Nanobody mutations against an anti-sigma factor antagonist

The binder covers a mostly helical patch on an anti-sigma factor antagonist from unclassified Chloroflexota. Nonpolar side chains make up much of this surface, alongside serines, an arginine and short stretches of loop.

Target sequence: MEIKTSYHDQVAVVTIEGSIDALTSAEVSAHLAGQISQGYHQLILDLNQVEYMSSAGLRAIMDGLKASRQSGGDLRLAAPQPGVDKVLRMAGFPSIMKSFPSLAEAAASFKD

Starting nanobody: QVQLVETGGGLVQAGGSLRLSCATSGFDISEGSNGWYRQAPGKERELVASIYIFGITKYADSVKGRFTISRDNAKNTISLEMNSLKPDDTAVYYCNIRDIYNPGNNNWGQGTQVTVSS

Modelled complex:
Amino acid sequence: MEIKTSYHDQVAVVTIEGSIDALTSAEVSAHLAGQISQGYHQLILDLNQVEYMSSAGLRAIMDGLKASRQSGGDLRLAAPQPGVDKVLRMAGFPSIMKSFPSLAEAAASFKD
Amino acid sequence: QVQLVETGGGLVQAGGSLRLSCATSGFDISEGSNGWYRQAPGKERELVASIYIFGITKYADSVKGRFTISRDNAKNTISLEMNSLKPDDTAVYYCNIRDIYNPGNNNWGQGTQVTVSS
């Protein structure tokens, strides 16, 4: 699993390649927490290259969402693949967080 | 083998309360998306309340503020607390569990009748 971060104004875009599972989810959580501690409270998790997400991965997203909101920001999702998107919906995530079909739309969502 | 048994239905006057319970076996409800649905005569089955893997809840607009879904993972039970009942709440209530990683594995109980008299 690879994590890359790029910055667009005050938004940190965290891009993940590979699976978010019990072996890798802690690294995702630590990375999101690190961005918040560095002052980036508006976060995008780019899921375009994520083929699988376990319940541990869902927990990492939930924890990242809570942390970003506690700091006055938000965590938003970009481009989940159909299988991951279905798991997110079945876990109830659409009722608590924003997800967009593309990175561009997710980035635009933070603009006033 | 997944089994669901609903209890707690009955006849109640408008403004009254009932608590429905769903005893489950054969599935770890902490790993699923669970809910209560209802079907009134001549109507389609509709979602009443859902409780998701991390405790996220969702309610139909018609029951918000009156109904509360809860789950006891240790007892494998899903509950629906129904307050301020109205005649329009009259229906057969069904418990449902669904595996989020295998959504074709969608399981229903036999239902329990709730009748709210005016």

Numbering runs sequentially along each chain and follows no antibody scheme. All structures and binding effects here are computed, and would need experiments to confirm them. Each candidate is made from the best design so far, called the parent.

Carrying S33N, Y52F and Y101F, the binder is predicted to bind worse than the starting design, which stays the parent. In CDR1, N33 gains a hydrogen bond to the backbone of target M90, which serine only grazed. In CDR2, F52 keeps the tyrosine's contacts with target M90, A91 and G92. In CDR3, F101 lacks the hydroxyl that bonded to the target backbone at M53, S54 and S55, and rests against target S54, S55, L58 and V87. The lost bonds may outweigh the gain here.

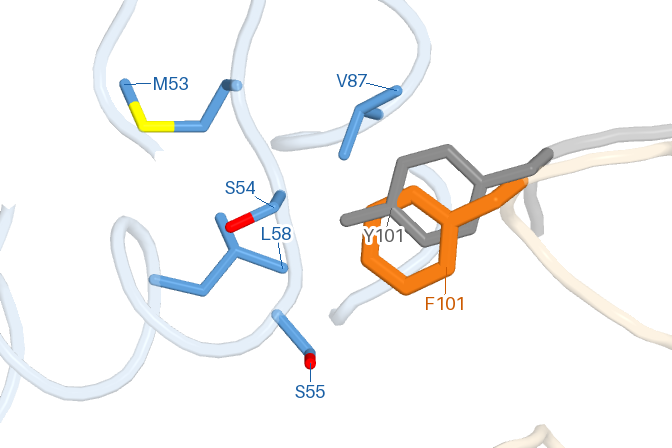
Y101F beside target M53, S54, S55, L58 and V87, with the old side chain gray, the new one orange and target residues blue. Each close-up shows one of several predicted models, with close polar atoms joined by dashes; only those that persist from model to model count as bonds in the text.

Predicted binding with S33N, Y52F and I56V worsens sharply. In the parent, I56 of CDR2 lies against target M62, G92, F93 and I96. The shorter valine might loosen that packing, but the candidate has no reliable placement to show it.

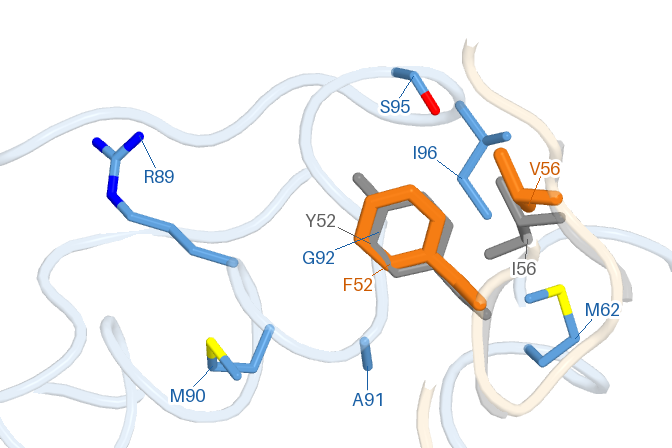
Y52F and I56V near target M62, M90, A91, G92 and I96.

Together, S33N and F54A render the binder stickier toward the target in the model. N33 again bonds to the backbone of target M90. A54, in CDR2, still touches target L58, M62 and F93 but gives up the ring's contact with R59. The backbone of binder S30 now bonds to that arginine, and binder E31 and I53 reach target S55, although binder R98 and P103 lose contacts. Removing the ring plausibly lets the loops settle closer. Both mutations go into the new parent.

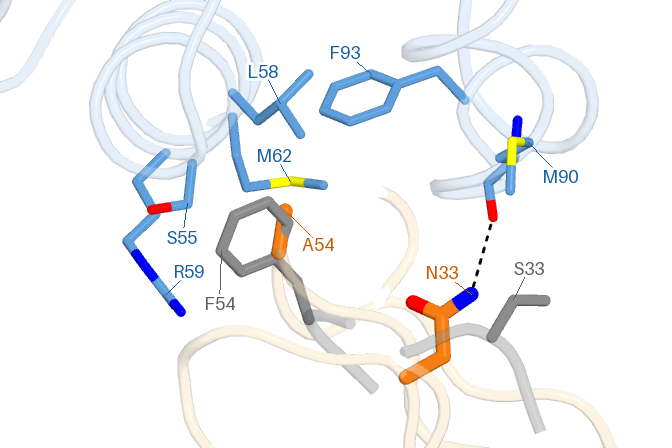
F54A and S33N with target S55, L58, R59, M62, M90 and F93.

The model says S30N, Y52F and Y101F leave the interface about as strong as before, so the parent stays. In CDR1, N30 loses the backbone hydrogen bond to target R59. F52 leaves target M90, and F101 trades its hydrogen bonds for packing that extends to target L58. A new bond between the backbones of binder A54 and target A91 may help offset the losses.

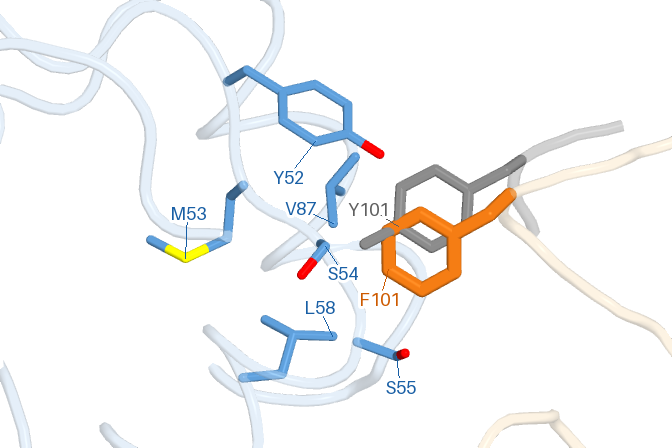
Y101F among target M53, S54, S55, L58 and V87.

Consider Y52N with A54L. Relative to the parent, predicted affinity is greatly lowered. N52 bonds to the backbone of target A91 but gives up the ring's packing across M90 to G92. L54 touches the same residues as alanine, while binder I56 loses target M62, G92 and F93. The polar contact seems a poor exchange for so much buried surface.

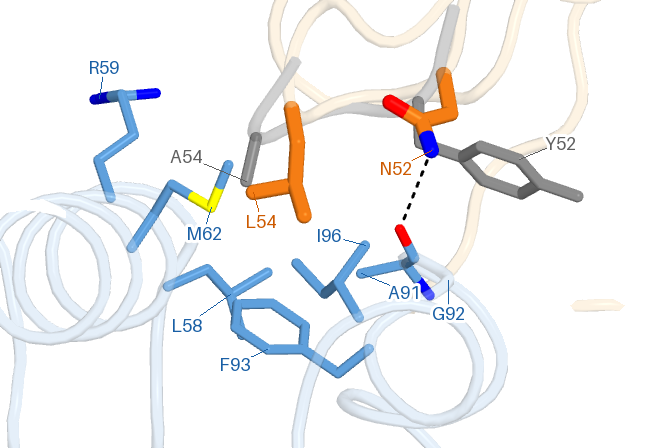
A54L and Y52N with target L58, M62, A91, G92 and F93.

Carrying N33I, I53D and Y101V, the binder is expected to bind far worse than the parent. Its position on the target is unresolved. Isoleucine and valine cannot make the side-chain hydrogen bonds of N33 and Y101, and aspartate puts a charge where I53 of CDR2 met target S55 and A91. Any of these could contribute.

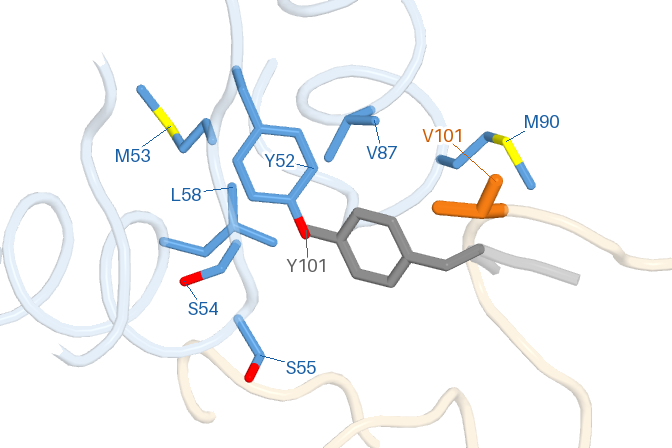
Y101V laid onto the parent's pose, near target S54, S55 and V87.

Computed binding with A54Q and I100L worsens greatly, and no dependable complex emerges. Glutamine may be too long and polar for the alanine's site against target L58, M62 and F93. Leucine also changes the shape of the CDR3 side chain that rested on target M90.

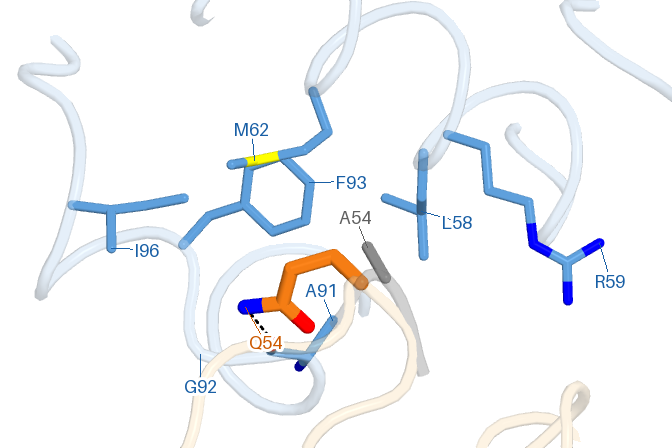
A54Q beside target L58, R59, M62 and F93.

The pair A54F and I56L makes the modelled binder much less sticky. The restored ring regains target R59, while the backbones of binder S30 and I53 lose their bonds to it. L56 keeps only target I96 from the isoleucine's contacts. This fits the idea that bulk at binder position 54 disturbs its neighbors, though the leucine may share the blame.

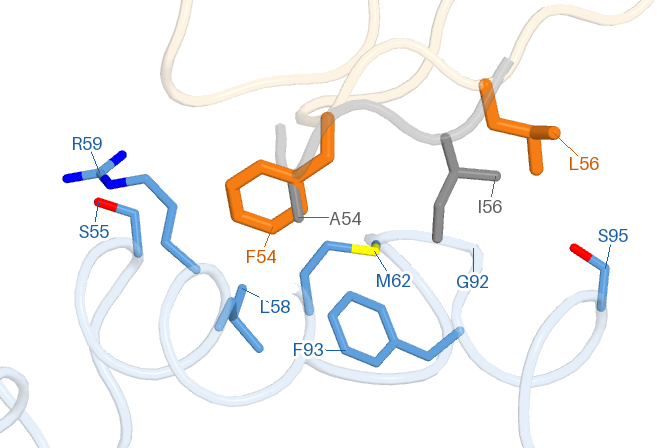
A54F and I56L with target L58, R59, M62, G92 and F93.

The model says Y52H, I100D and Y101D severely weaken the interface, and it cannot place the binder with confidence. I100 and Y101 covered target M90 and V87. Aspartates are costly to strip of water and probably suit that nonpolar surface poorly, while histidine offers target M90 to G92 a smaller, more polar ring.

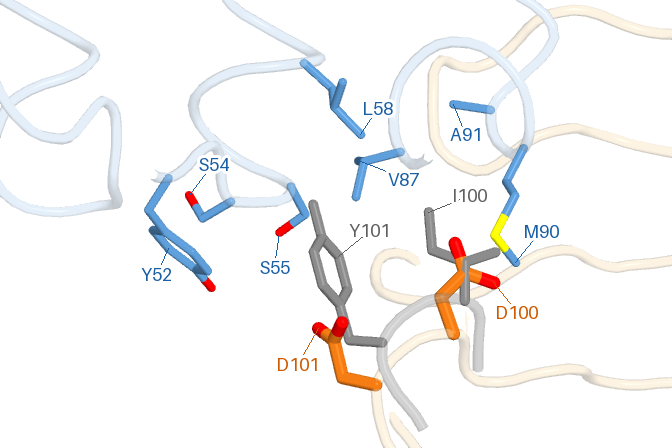
Y101D and I100D laid onto the parent's pose, near target S54, V87 and M90.

Consider Y52D, I56P and Y101F. Expected affinity falls far below the parent's, with no trustworthy binding geometry. F101 has already appeared in a candidate that matched this parent, so suspicion falls on CDR2. Aspartate removes the ring over target M90 to G92, and proline constrains the backbone where isoleucine met target M62 and F93.

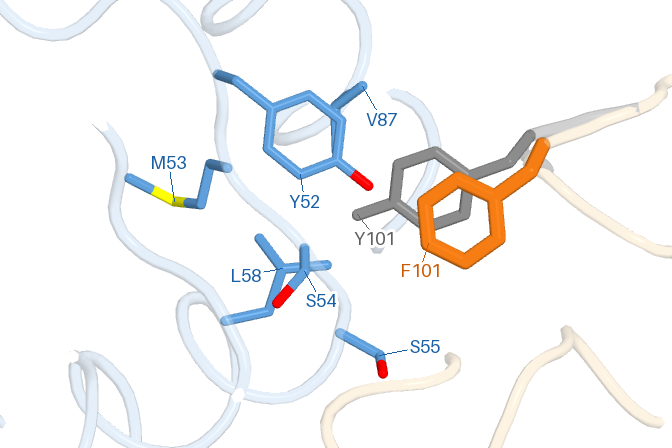
Y101F laid onto the parent's pose, beside target S54, S55, L58 and V87.

Carrying Y52F, I56V and Y101F, the binder is predicted to bind better than the parent. F52 sits on target A91 and G92, V56 leaves the isoleucine's site for target S95, and F101 exchanges its hydrogen bonds for wider packing on target S54, S55, L58 and V87. Binder I53 reaches target L58, and A54 bonds backbone to backbone with target A91, although binder S30 and E31 lose their earlier hydrogen bonds.

This candidate becomes the parent, keeping N33 and A54. All three mutations appeared in losing candidates that had F54, so their value seems to depend on their surroundings, perhaps on small side chains letting CDR2 reseat.

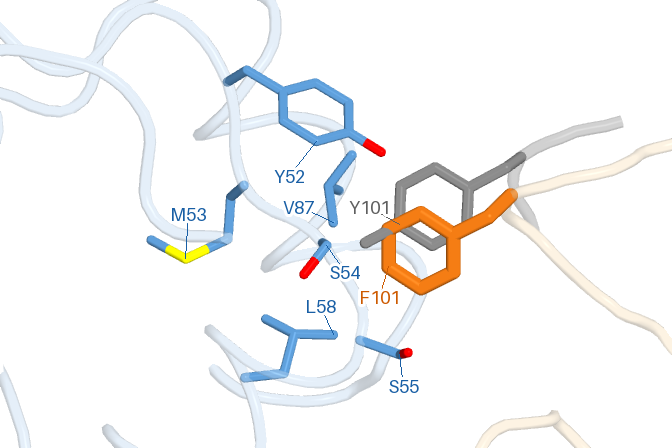
Y101F with target M53, S54, S55, L58 and V87.

Predicted binding with N33H, F52I and I100S drops steeply, and the complex is too uncertain to read. Likely costs include the asparagine's bond to the backbone of target M90, the flat ring over target A91 and G92, and the isoleucine's nonpolar cover of target M90 and A91.

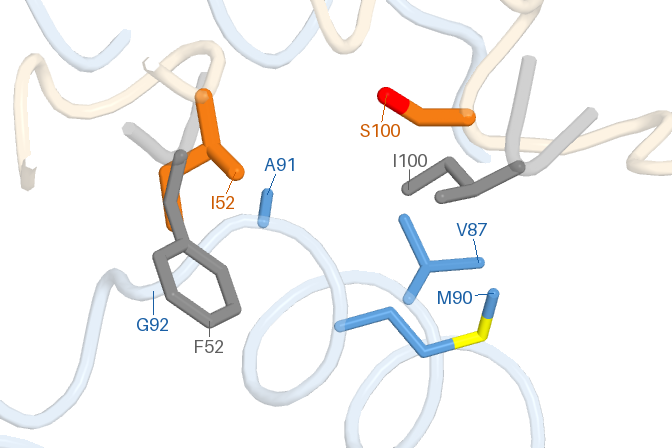
F52I and I100S near target V87, M90, A91 and G92.

In the model, F52L, A54W and V56N render the binder far less sticky and leave it without a clear placement. The parent's A54 tucks against target G92, F93 and I96, where tryptophan probably cannot fit without breaking the backbone bond to target A91. Losing the F52 ring and the valine beside target S95 may add to the cost.

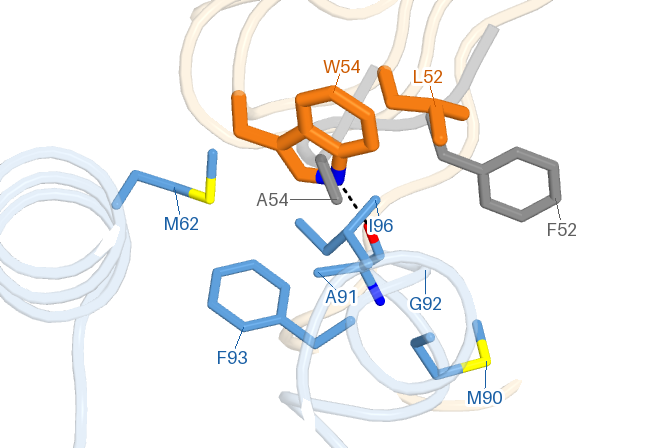
A54W and F52L with target M62, A91, G92, F93 and I96.

The model says F52W, I53P and I100V greatly weaken the interface, and it yields no reliable contacts. Tryptophan may crowd target A91 and G92, proline may distort CDR2 where isoleucine met target L58, and valine offers target M90 less surface.

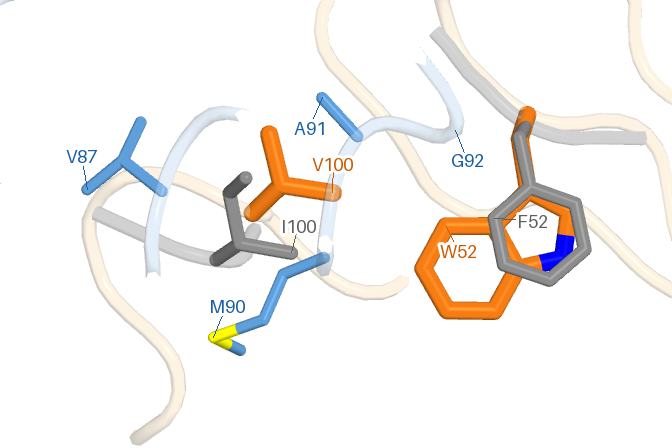
F52W and I100V laid onto the parent's pose, near target M90, A91 and G92.

Consider F52L with I53A. Computed affinity is much lower than the parent's. Both positions still touch target A91, but L52 loses target G92 and A53 no longer reaches target L58. Binder V56 picks up G92 and binder E31 bonds to target S55, apparently too little to repay the lost packing.

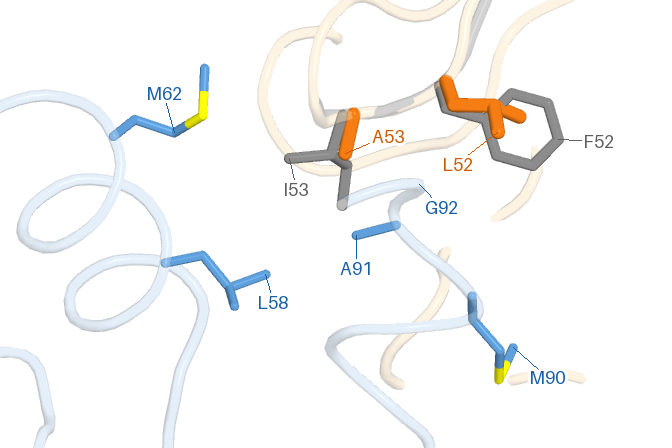
F52L and I53A beside target L58, A91 and G92.

Carrying I29V, A54L and V56I, the binder is predicted to bind far worse than the parent. Position 29 in CDR1 makes no lasting target contact with either side chain. L54 lies against target L58, R59, M62 and F93 and loses the backbone bond to target A91. I56 moves from target S95 to G92 and I96, and binder F101 loses target L58. The added bulk appears to undo the parent's seating.

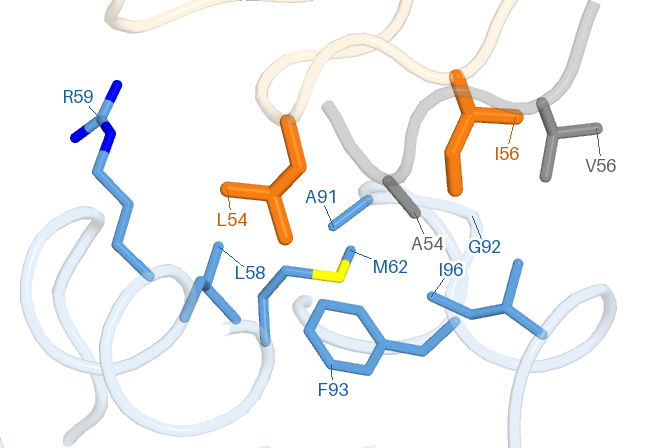
A54L and V56I among target L58, R59, M62, A91, F93 and I96.

Modelled binding with N33S, F52D and I100V worsens greatly, with no convincing docked arrangement. All three positions face target M90 to G92. Serine is probably too short for the asparagine's hydrogen bond, aspartate replaces a ring with a charge, and valine trims a nonpolar contact.

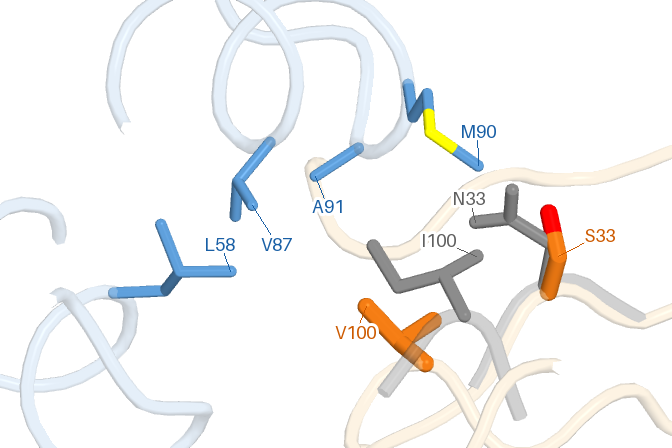
I100V and N33S laid onto the parent's pose, near target V87, M90 and A91.

Together, F52L, I53T and I100L are expected to leave the binder much less sticky. L100 keeps the isoleucine's contacts with target M90 and A91, but L52 again loses target G92 and T53 loses target L58. The resemblance to F52L with I53A points toward CDR2, though it does not clear I100L.

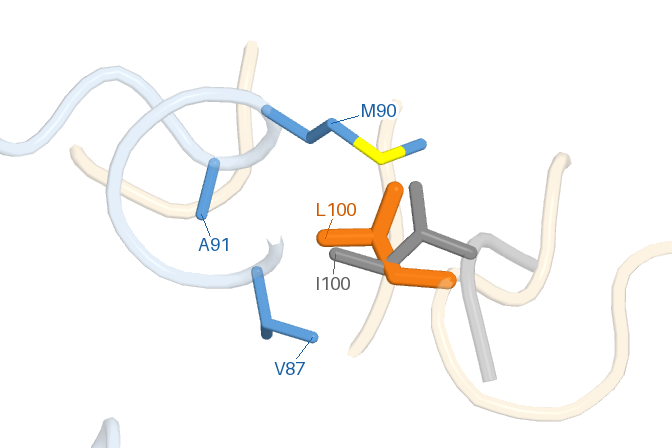
I100L beside target V87, M90 and A91.

The best design overall carries S33N, Y52F, F54A, I56V and Y101F. It is predicted to bind far better than the start, and its modelled interface is moderately confident.

Final sequence: QVQLVETGGGLVQAGGSLRLSCATSGFDISEGNNGWYRQAPGKERELVASIFIAGVTKYADSVKGRFTISRDNAKNTISLEMNSLKPDDTAVYYCNIRDIFNPGNNNWGQGTQVTVSS

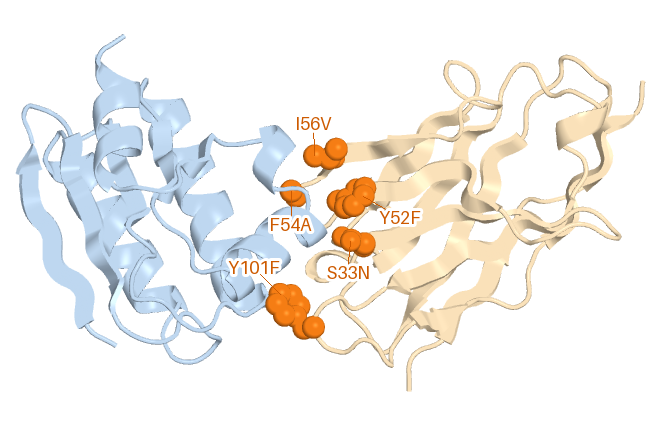
The whole final complex, with the target pale blue, the binder pale orange and side chains that differ from the start as orange spheres.

The predictions favor a binder that fits closely around target M90 to G92. That means asparagine at binder position 33 to bond to the target backbone, phenylalanine at 52 to lie across it, and a small alanine at 54, whose backbone can pair with target A91. Nonpolar side chains complete the fit: I53 and F101 reach target L58, I100 covers target M90 and A91, and a compact V56 sits by target S95. At the polar edge, binder D28 and E31 form salt bridges with target R59, and binder S30 hydrogen-bonds to it.

The predictions disfavor bulk at binder position 54, shortened or nonaromatic replacements at 53 and 52 respectively, and aspartate or proline at the packing positions. Because the mutations came in groups, these preferences are best read as a combination that works together in the model.